User: The target is a YfiR family protein from Aestuariicella, possibly a single domain of it, and the binder is an 88-residue minibinder.

Target sequence: MQLNQLKSAFVLNIAKFVRWPDAQLQQRGDQLNLCYYQEDVLGAADDMIRGREVGGRRLQLERIGTPEGLSACDILLLSEAGAERMIKAPLVSRTTPVLVIADMTDHKSTGKVYPGVHVALVRRGNRIGFEINLTAANQAGLKFSSRLLQLARIVGEET

Starting binder: MSNEEYNKILAEMLLYLIEGAAKDIEELERKLEEEPLSEEERKETVEDIIEAIQDYLNAGKMLKLLFEEGGGGEEEEVEWSDDARRRR

Computed backbone of the complex, before any changes:
């Protein structure tokens, strides 16, 4: 399986195990909106997930060019560079229930925990895995199935 | 309509996670056998092996559930991250 196809599979499967607040989804009809912001993180491999159902909703892929358009998003895919830029210029508030997923699989990745990122796709040994910042996700009102949490490394927690 | 395709993508991810954990275990075992590790490095390597074993078992358990019912047990007993009064 090619790397971007693998990333697409991770994104789809992760989304299956996330619950958004009802208020977030009431305006979506039968859709769940996955957004790219200025970068095409998955490229053509997003064909694997376009139109797939997640929790009874059809996954709609959108390319967003301005921060104002992000209000329509339920999932936001970023590169690591995009996540780094969010440190200085946040795209969404930390309490907004948009699931922020960052692709941190580049060989030169810093391994850093980025504020505002809820899920990071990372290299783990010789394979791709993922990390969940549970504290950040809770601040955004996003809930994760315990089954998904068992597959992830939990990061970013403070007492 | 496409439950079989949906389950196939999940199964492929789980098999990938299982395979990755197995490879990590092999490499870490080789490191313990072949490298002149400090005591601290040795301890860290053993801890990494244990973590990889846990990853293997967790992905395997979910894969088993997927094959037994074709659908992960219906979510009826799954806890969500906010239910247990965990760290807030």
């Amino acid at each position: 399986m090619q790397l971007n196809q693998l990333k697409s599979a991770f994104v789809l499967n992760i989304a299956k195990f996330v619950r958004w607040p009802d208020a977030q989804l009431q305006q979506r009809g039968d859709q769940l909106n996955l957004c790219y912001y200025q970068e095409d993180v998955l490229g053509a491999a997003d064909d694997m997930i376009r139109g797939r159902e997640v929790g009874g909703r059809r996954l709609q892929l959108e390319r967003i060019g301005t921060p104002e358009g992000l209000s329509a998003c339920d999932i936001l895919l970023l590169s690591e560079a995009g996540a780094e830029r969010m440190i200085k210029a946040p795209l969404v508030s930390r309490t907004t229930p948009v699931l922020v997923i960052a692709d941190m699989t580049d060989h030169k990745s810093t391994g850093k925990v980025y504020p505002g990122v809820h899920v990071a796709l990372v290299r783990r040994g010789n394979r791709i895995g993922f990390e969940i910042n549970l504290t950040a996700a809770n601040q955004a009102g996003l809930k994760f199935s315990s089954r998904l949490l068992q597959l992830a490394r939990i990061v970013g927690e403070e007492t | 309509m496409s439950n079989e395709e949906y389950n196939k993508i999940l199964a492929e991810m789980l098999l990938y996670l299982i395979e990755g954990a197995a490879k990590d275990i092999e490499e870490l075992e080789r490191k313990l056998e072949e490298e002149p590790l400090s005591e601290e490095e040795r301890k860290e390597t053993v801890e990494d092996i244990i973590e990889a074993i846990q990853d293997y078992l967790n992905a395997g358990k979910m894969l088993k559930l997927l094959f037994e019912e074709g659908g992960g047990g219906e979510e009826e007993e799954v806890e969500w991250s906010d239910d247990a009064r965990r760290r807030r």

What is the site like?

Model: It spans helices, strands and loops of the target, mixing hydrophobic residues such as Phe10, Phe17 and Leu151 with basic ones such as Lys16, Arg52 and Arg124. The binder meets it with its first two helices and a C-terminal tail. All structures and outcomes here are model predictions, not experimental measurements.

User: What happens with Asp24Gly and Arg87Lys in the binder?

Model: This candidate is expected to reduce affinity and is set aside. Asp24, in helix 1, hydrogen-bonds to the backbone of target Asn126, while Arg87, in the tail, has no stable contact. The candidate cannot be placed reliably on the target. Glycine removes the bonding group and tends to loosen helices, making it the likelier cause.

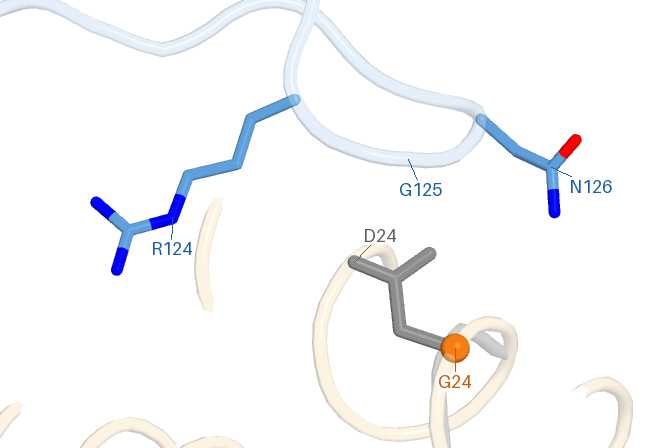
Asp24Gly, overlaid on the earlier pose near target Arg124, Gly125 and Asn126, with the old side chain gray, the new orange and target residues blue. These views use one predicted model apiece and draw its polar contacts as dashes; the discussion ignores those that don't recur across predictions.

User: What about Trp80Tyr?

Model: Predicted affinity is essentially unchanged, so the starting design remains the running best. In the tail, Trp80 lies against target Phe17, Val18, Arg19, Lys143, Phe144 and Ser145. Tyrosine loses Phe17 and Val18 but keeps the rest, suggesting that a smaller aromatic ring suffices.

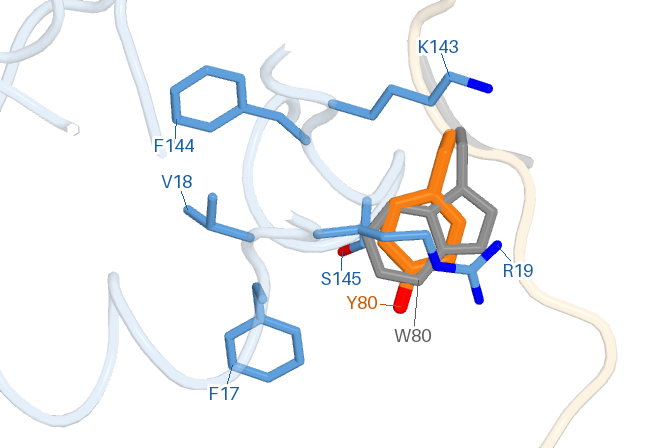
Trp80Tyr beside target Phe17, Val18, Arg19 and Lys143 to Ser145.

User: And Glu74Asp with Val78Glu?

Model: Affinity is expected to hold steady, and neither is kept. Position 74, in helix 3, makes no lasting contact either way. In the tail, Val78 touches target Ser145; glutamate adds a hydrogen bond to it and a salt bridge to Arg147. Exposed polar contacts compete with water, which may explain why they bring no gain.

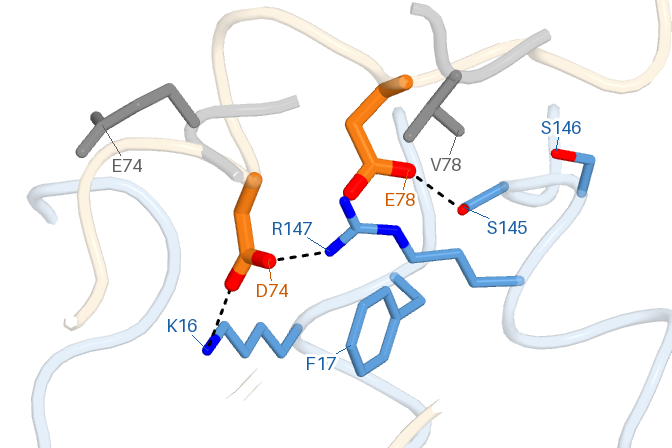
Val78Glu and Glu74Asp near target Ser145, Ser146 and Arg147.

User: How do Tyr16His and Arg85Tyr fare?

Model: They are expected to enhance affinity, and both enter the running best. In helix 1, His16 preserves tyrosine's packing against target Leu6, Phe10, Arg127 and Ile128, and its hydrogen bond to the Ile128 backbone. Tail position 85 has no firm contact before or after. Elsewhere, binder Ile9, Lys23 and Asp24 gain contacts with target Met48, Asn126 and Gly125, respectively. The smaller ring may let the helix settle closer, but neither mutation can be credited alone.

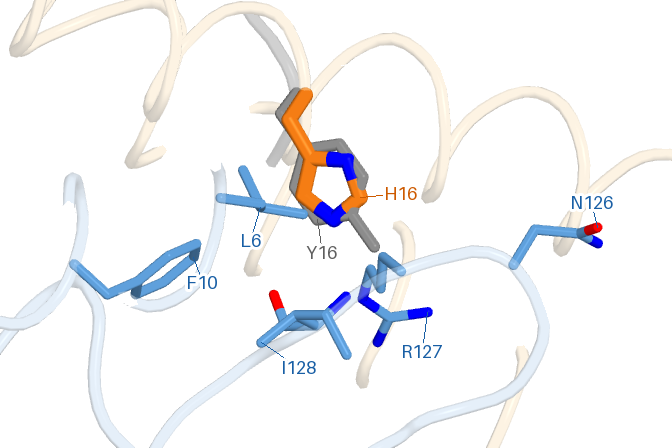
Tyr16His among target Leu6, Phe10, Arg127 and Ile128.

User: What comes of Gly20Ser and Gly73Glu?

Model: Affinity is expected to be sharply reduced, so both are dropped. Gly20, in helix 1, grazes target Asn126 and Arg127, whereas serine presses against Asn126. In helix 3, Glu73 loses glycine's faint contact with target Arg147. The binder shifts, breaking contacts with target Ala9, Lys16 and Arg52. There may be too little room for a side chain at position 20.

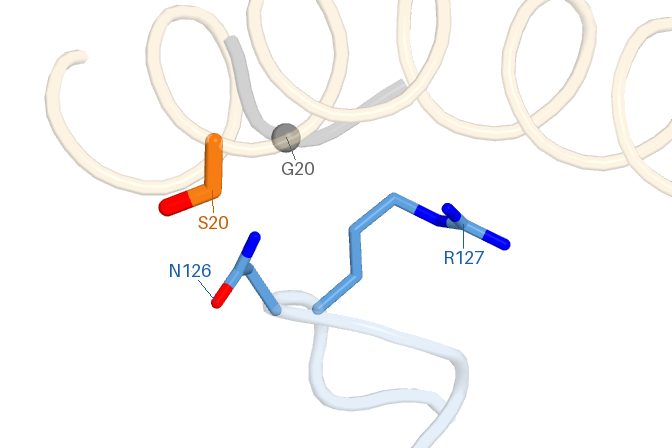
Gly20Ser beside target Asn126 and Arg127.

User: Suppose Gly20Asn, Glu51Phe, Val78Arg and Asp82Asn come together?

Model: A large reduction in affinity is expected, and the running best stands. Asn20 hydrogen-bonds to the backbone of target Asn126. In helix 2, Phe51 gives up glutamate's salt bridges to target Arg124 and Arg153. Arg78 loses target Ser145, while tail residue Asn82 trades Lys143 for contacts including Leu134 and hydrogen bonds to Asn138, Leu142 and Phe144. The binder again moves, losing contacts with target Ala9, Lys16 and Arg52. New hydrogen bonds apparently cannot offset that displacement.

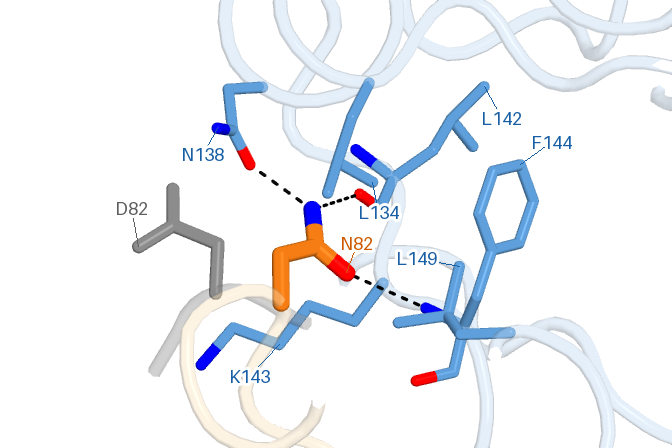
Asp82Asn near target Leu134, Asn138 and Leu142 to Phe144.

User: What of Leu10Tyr, His16Asn, Glu51Asp and Asp82Glu?

Model: These are expected to reduce affinity greatly and are discarded. In helix 1, Tyr10 loses leucine's packing against target Asn13 and Phe17, and Asn16 retains only a brush with Leu6. Asp51 loses both salt bridges, while Glu82 still touches target Lys143. Disrupted helix 1 packing is a plausible cause, though no mutation is isolated.

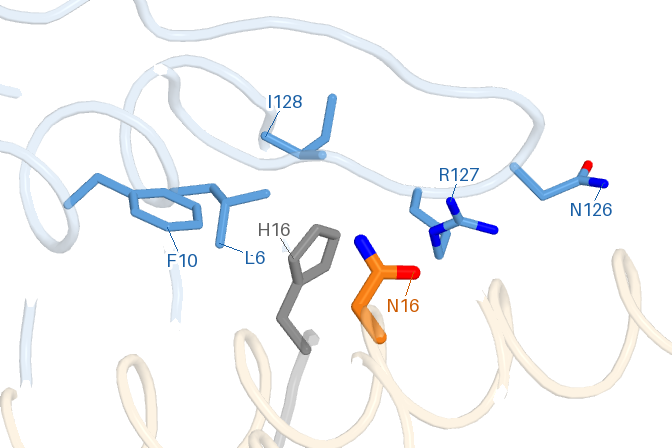
His16Asn near target Leu6, Phe10, Arg127 and Ile128.

User: And Asp24Asn with Glu75Asp?

Model: The pair is expected to reduce affinity severely, so it is left behind. In the running best, Asp24 hydrogen-bonds to target Asn126 and forms a salt bridge with Arg127; Glu75, in helix 3, has no regular partner. No dependable pose emerges for the candidate. Asparagine keeps aspartate's shape without its charge, hinting that the charge matters, although Glu75Asp could contribute.

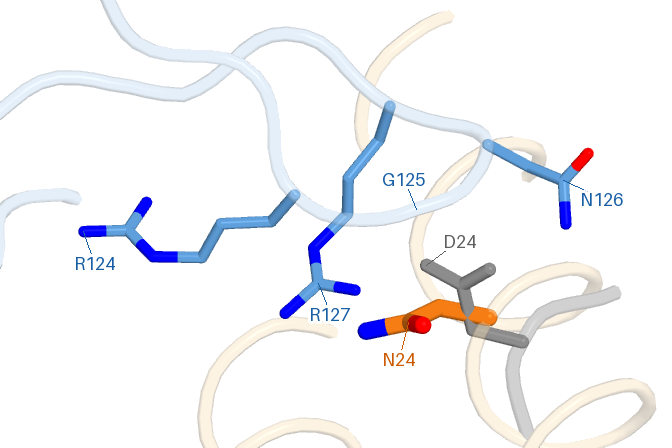
Asp24Asn, overlaid on the earlier pose beside target Arg124 to Arg127.

User: What does Tyr6Asp do?

Model: It is expected to enhance affinity and joins the running best. Tyr6, in helix 1, rests against target Leu12 and Lys16. Aspartate gives up Leu12 but forms salt bridges with Lys16 and Arg52. A negative charge appears to suit this basic patch better than a ring does.

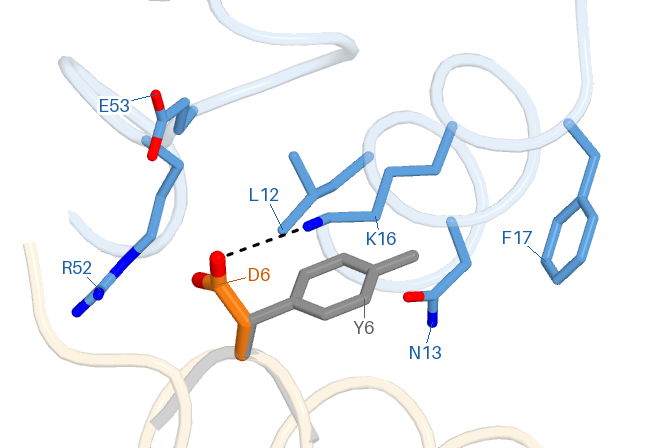
Tyr6Asp near target Leu12, Lys16 and Arg52.

User: How about Met13Asp, His16Gly, Gly20Asp and Gln54Glu?

Model: Affinity is expected to be heavily reduced, and none carries forward. In helix 1, Met13 and His16 both cover target Phe10, and Gly20 sits by Asn126; Gln54, in helix 2, has no consistent contact. The candidate has no trustworthy pose. Putting charge beside a hydrophobic surface, removing a ring and crowding position 20 could each be responsible.

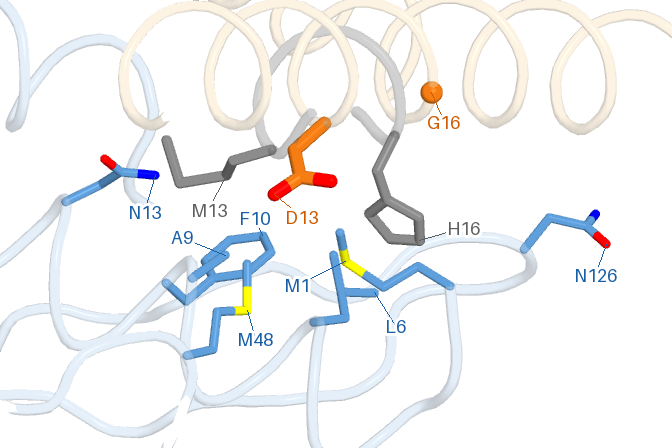
Met13Asp and His16Gly, overlaid on the earlier pose near target Leu6, Phe10 and Asn13.

User: What about Glu51Asp alone?

Model: Little change in affinity is expected, so Glu51 stays. The shorter acid loses target Arg124 but keeps the salt bridge to Arg153, which binder Asp55 now also reaches. The neighboring arginines seem to offer alternative partners. This suggests that Glu51Asp does not by itself explain the decline when it accompanies Leu10Tyr, His16Asn and Asp82Glu.

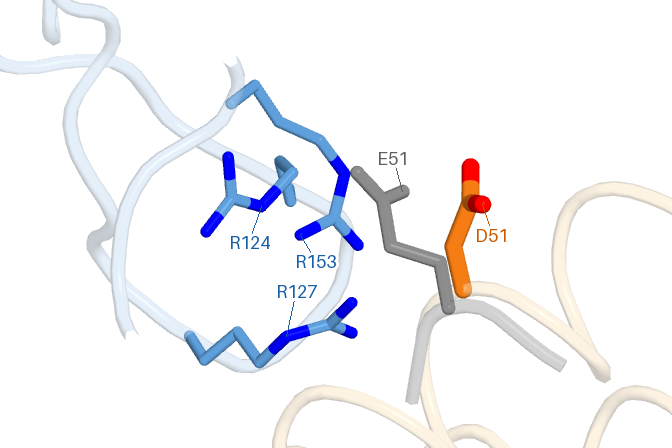
Glu51Asp near target Arg124, Arg127 and Arg153.

User: And Met62His?

Model: Predicted affinity stays about level, and the running best is retained. Met62, in helix 2, packs against target Phe17, Arg147 and Leu151; histidine touches Gln150 instead. The binder repositions, with its Asp6 leaving target Lys16 and meeting Phe17, and its Asn7 bonding to Arg147. Gains may balance losses, so this does not show that methionine is dispensable in the original pose.

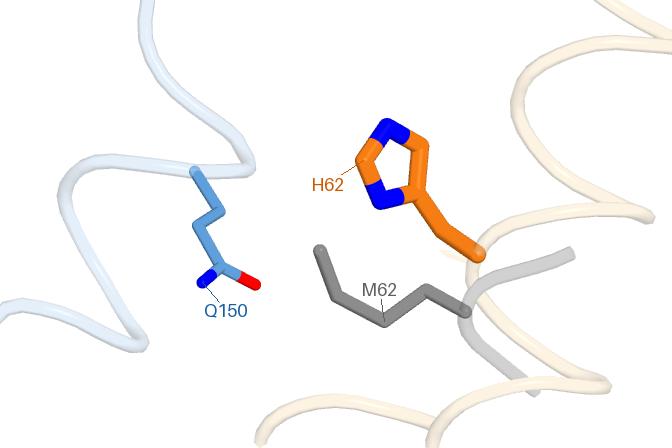
Met62His beside target Gln150, with the old binder overlaid on the new pose.

User: What follows from Glu12Met, Asp55Thr, Val78Met and Asp82Ile?

Model: Together they are expected to enhance affinity, and all four pass into the running best. In helix 1, position 12 moves from target Met1 to Ala9 and Met48. In the tail, Met78 keeps target Ser145 and exchanges Arg147 for Phe17, while Ile82 swaps a salt bridge with Lys143 for packing against Leu134. Thr55, in helix 2, loses a salt bridge to target Arg127, though binder Asp48 gains one to Arg124. Added hydrophobic packing may outweigh the lost polar contacts, including some tail hydrogen bonds, but individual contributions are unresolved.

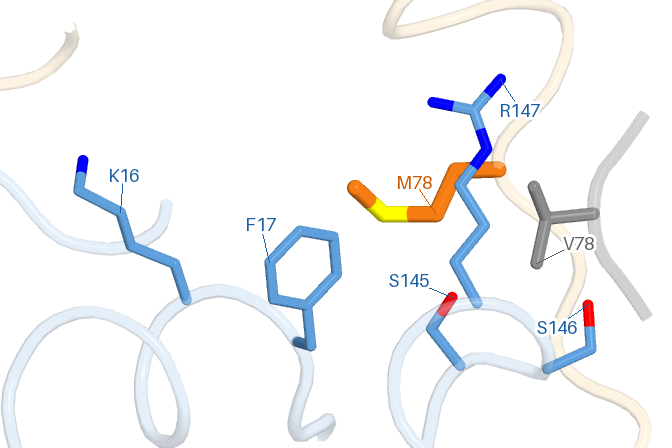
Val78Met near target Phe17, Ser145 and Arg147.

User: How do Met1Tyr, Ala59Ile, Met62Leu and Arg86Asn compare?

Model: They are expected to reduce affinity substantially and are not adopted. Position 1 stays out of contact, and tail position 86 loses a glancing touch with target Glu157. In helix 2, Ile59 presses on target Leu151, which alanine only skims, and Leu62 trades Phe17 for Leu151. Helix 1 loses contacts with target Lys16, Gly125 and Asn126. Branched side chains crowding Leu151 might lever it away.

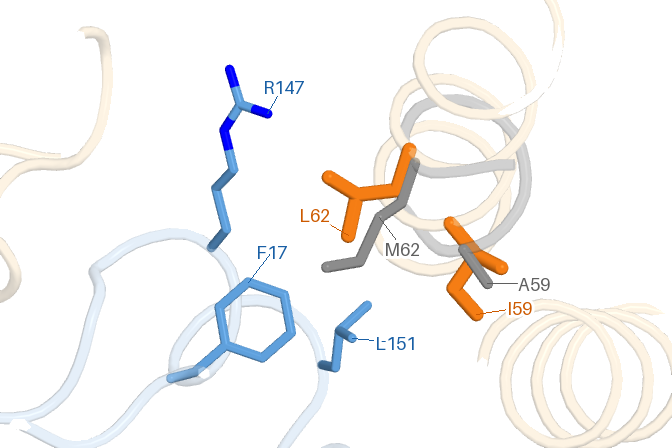
Met62Leu and Ala59Ile near target Phe17, Arg147 and Leu151.

User: What about Asp83Glu?

Model: No appreciable change in affinity is expected, and Asp83 remains. Neither acid at this tail position holds on to the target. Binder Ser81 regains a backbone hydrogen bond with target Phe144, without evident benefit.

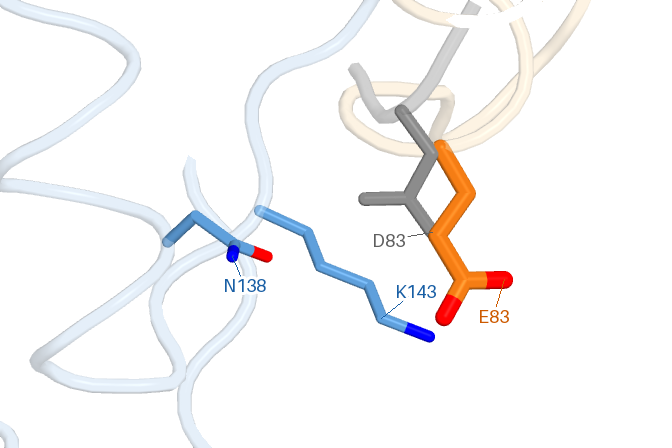
Asp83Glu near target Asn138 and Lys143.

User: And Ala59Ser?

Model: Affinity is expected to be much the same, so alanine is kept. Both residues only skim target Leu151, although binder Leu17 loses its contact there. Serine is probably small enough to avoid the crowding suspected with isoleucine.

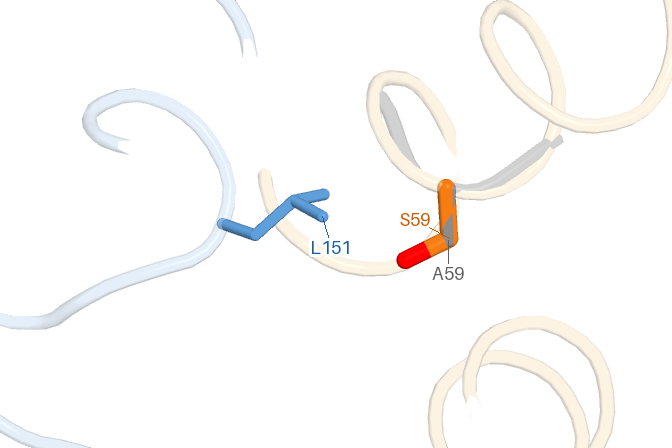
Ala59Ser beside target Leu151.

User: What does Glu77Asp do?

Model: It leaves predicted affinity about where it is, and the running best is unchanged. This helix 3 position has no persistent target contact with either acid, so shortening it probably matters little.

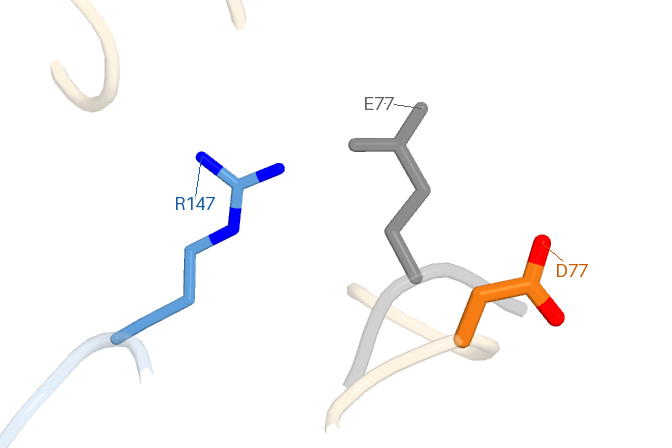
Glu77Asp near target Arg147.

User: Which design is best overall?

Model: The one carrying Tyr6Asp, Glu12Met, Tyr16His, Asp55Thr, Val78Met, Asp82Ile and Arg85Tyr. Together these are expected to enhance affinity greatly over the start, and the interface is modelled with confidence.

Final binder: MSNEEDNKILAMMLLHLIEGAAKDIEELERKLEEEPLSEEERKETVEDIIEAIQTYLNAGKMLKLLFEEGGGGEEEEMEWSIDAYRRR

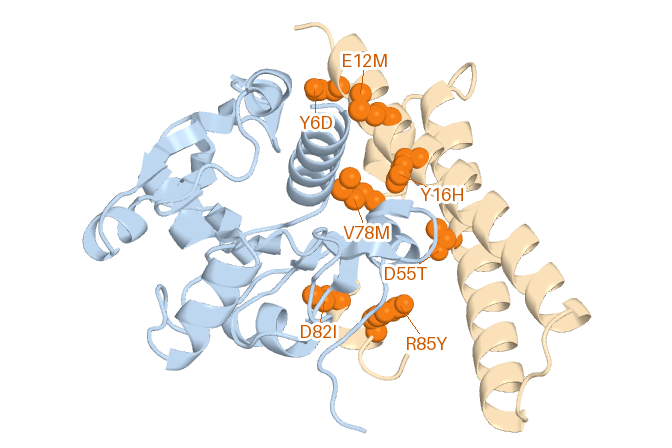
The final complex, with the target pale blue, the binder pale orange and side chains that differ from the start as orange spheres.

User: So what does this target want from a binder?

Model: The predictions favor acids facing its basic patches: binder Asp6 at target Lys16 and Arg52, Asp24 at Asn126 and Arg127, and Asp48 and Glu51 at Arg124. Between them, helix 1 supplies hydrophobic packing through Ile9, Leu10, Met12, Met13 and Leu17, plus a hydrogen-bonding ring at position 16 against target Phe10 and Ile128. In helix 2, Asn58 bonds to target Gln150 and Met62 covers Phe17.

In the tail, the predictions favor an aromatic residue at position 80 and a backbone hydrogen bond from Glu79 to target Ser146. Binder Met78 reaches target Phe17, while Ile82 and Tyr85 cover Leu134, though their separate value is unknown.

They argue against adding a side chain at binder position 20, removing the acid at 24 or the ring at 16, putting charge at 13, and adding bulk at 10 or 59. Those cautions are inferences, since each comes from candidates with several mutations.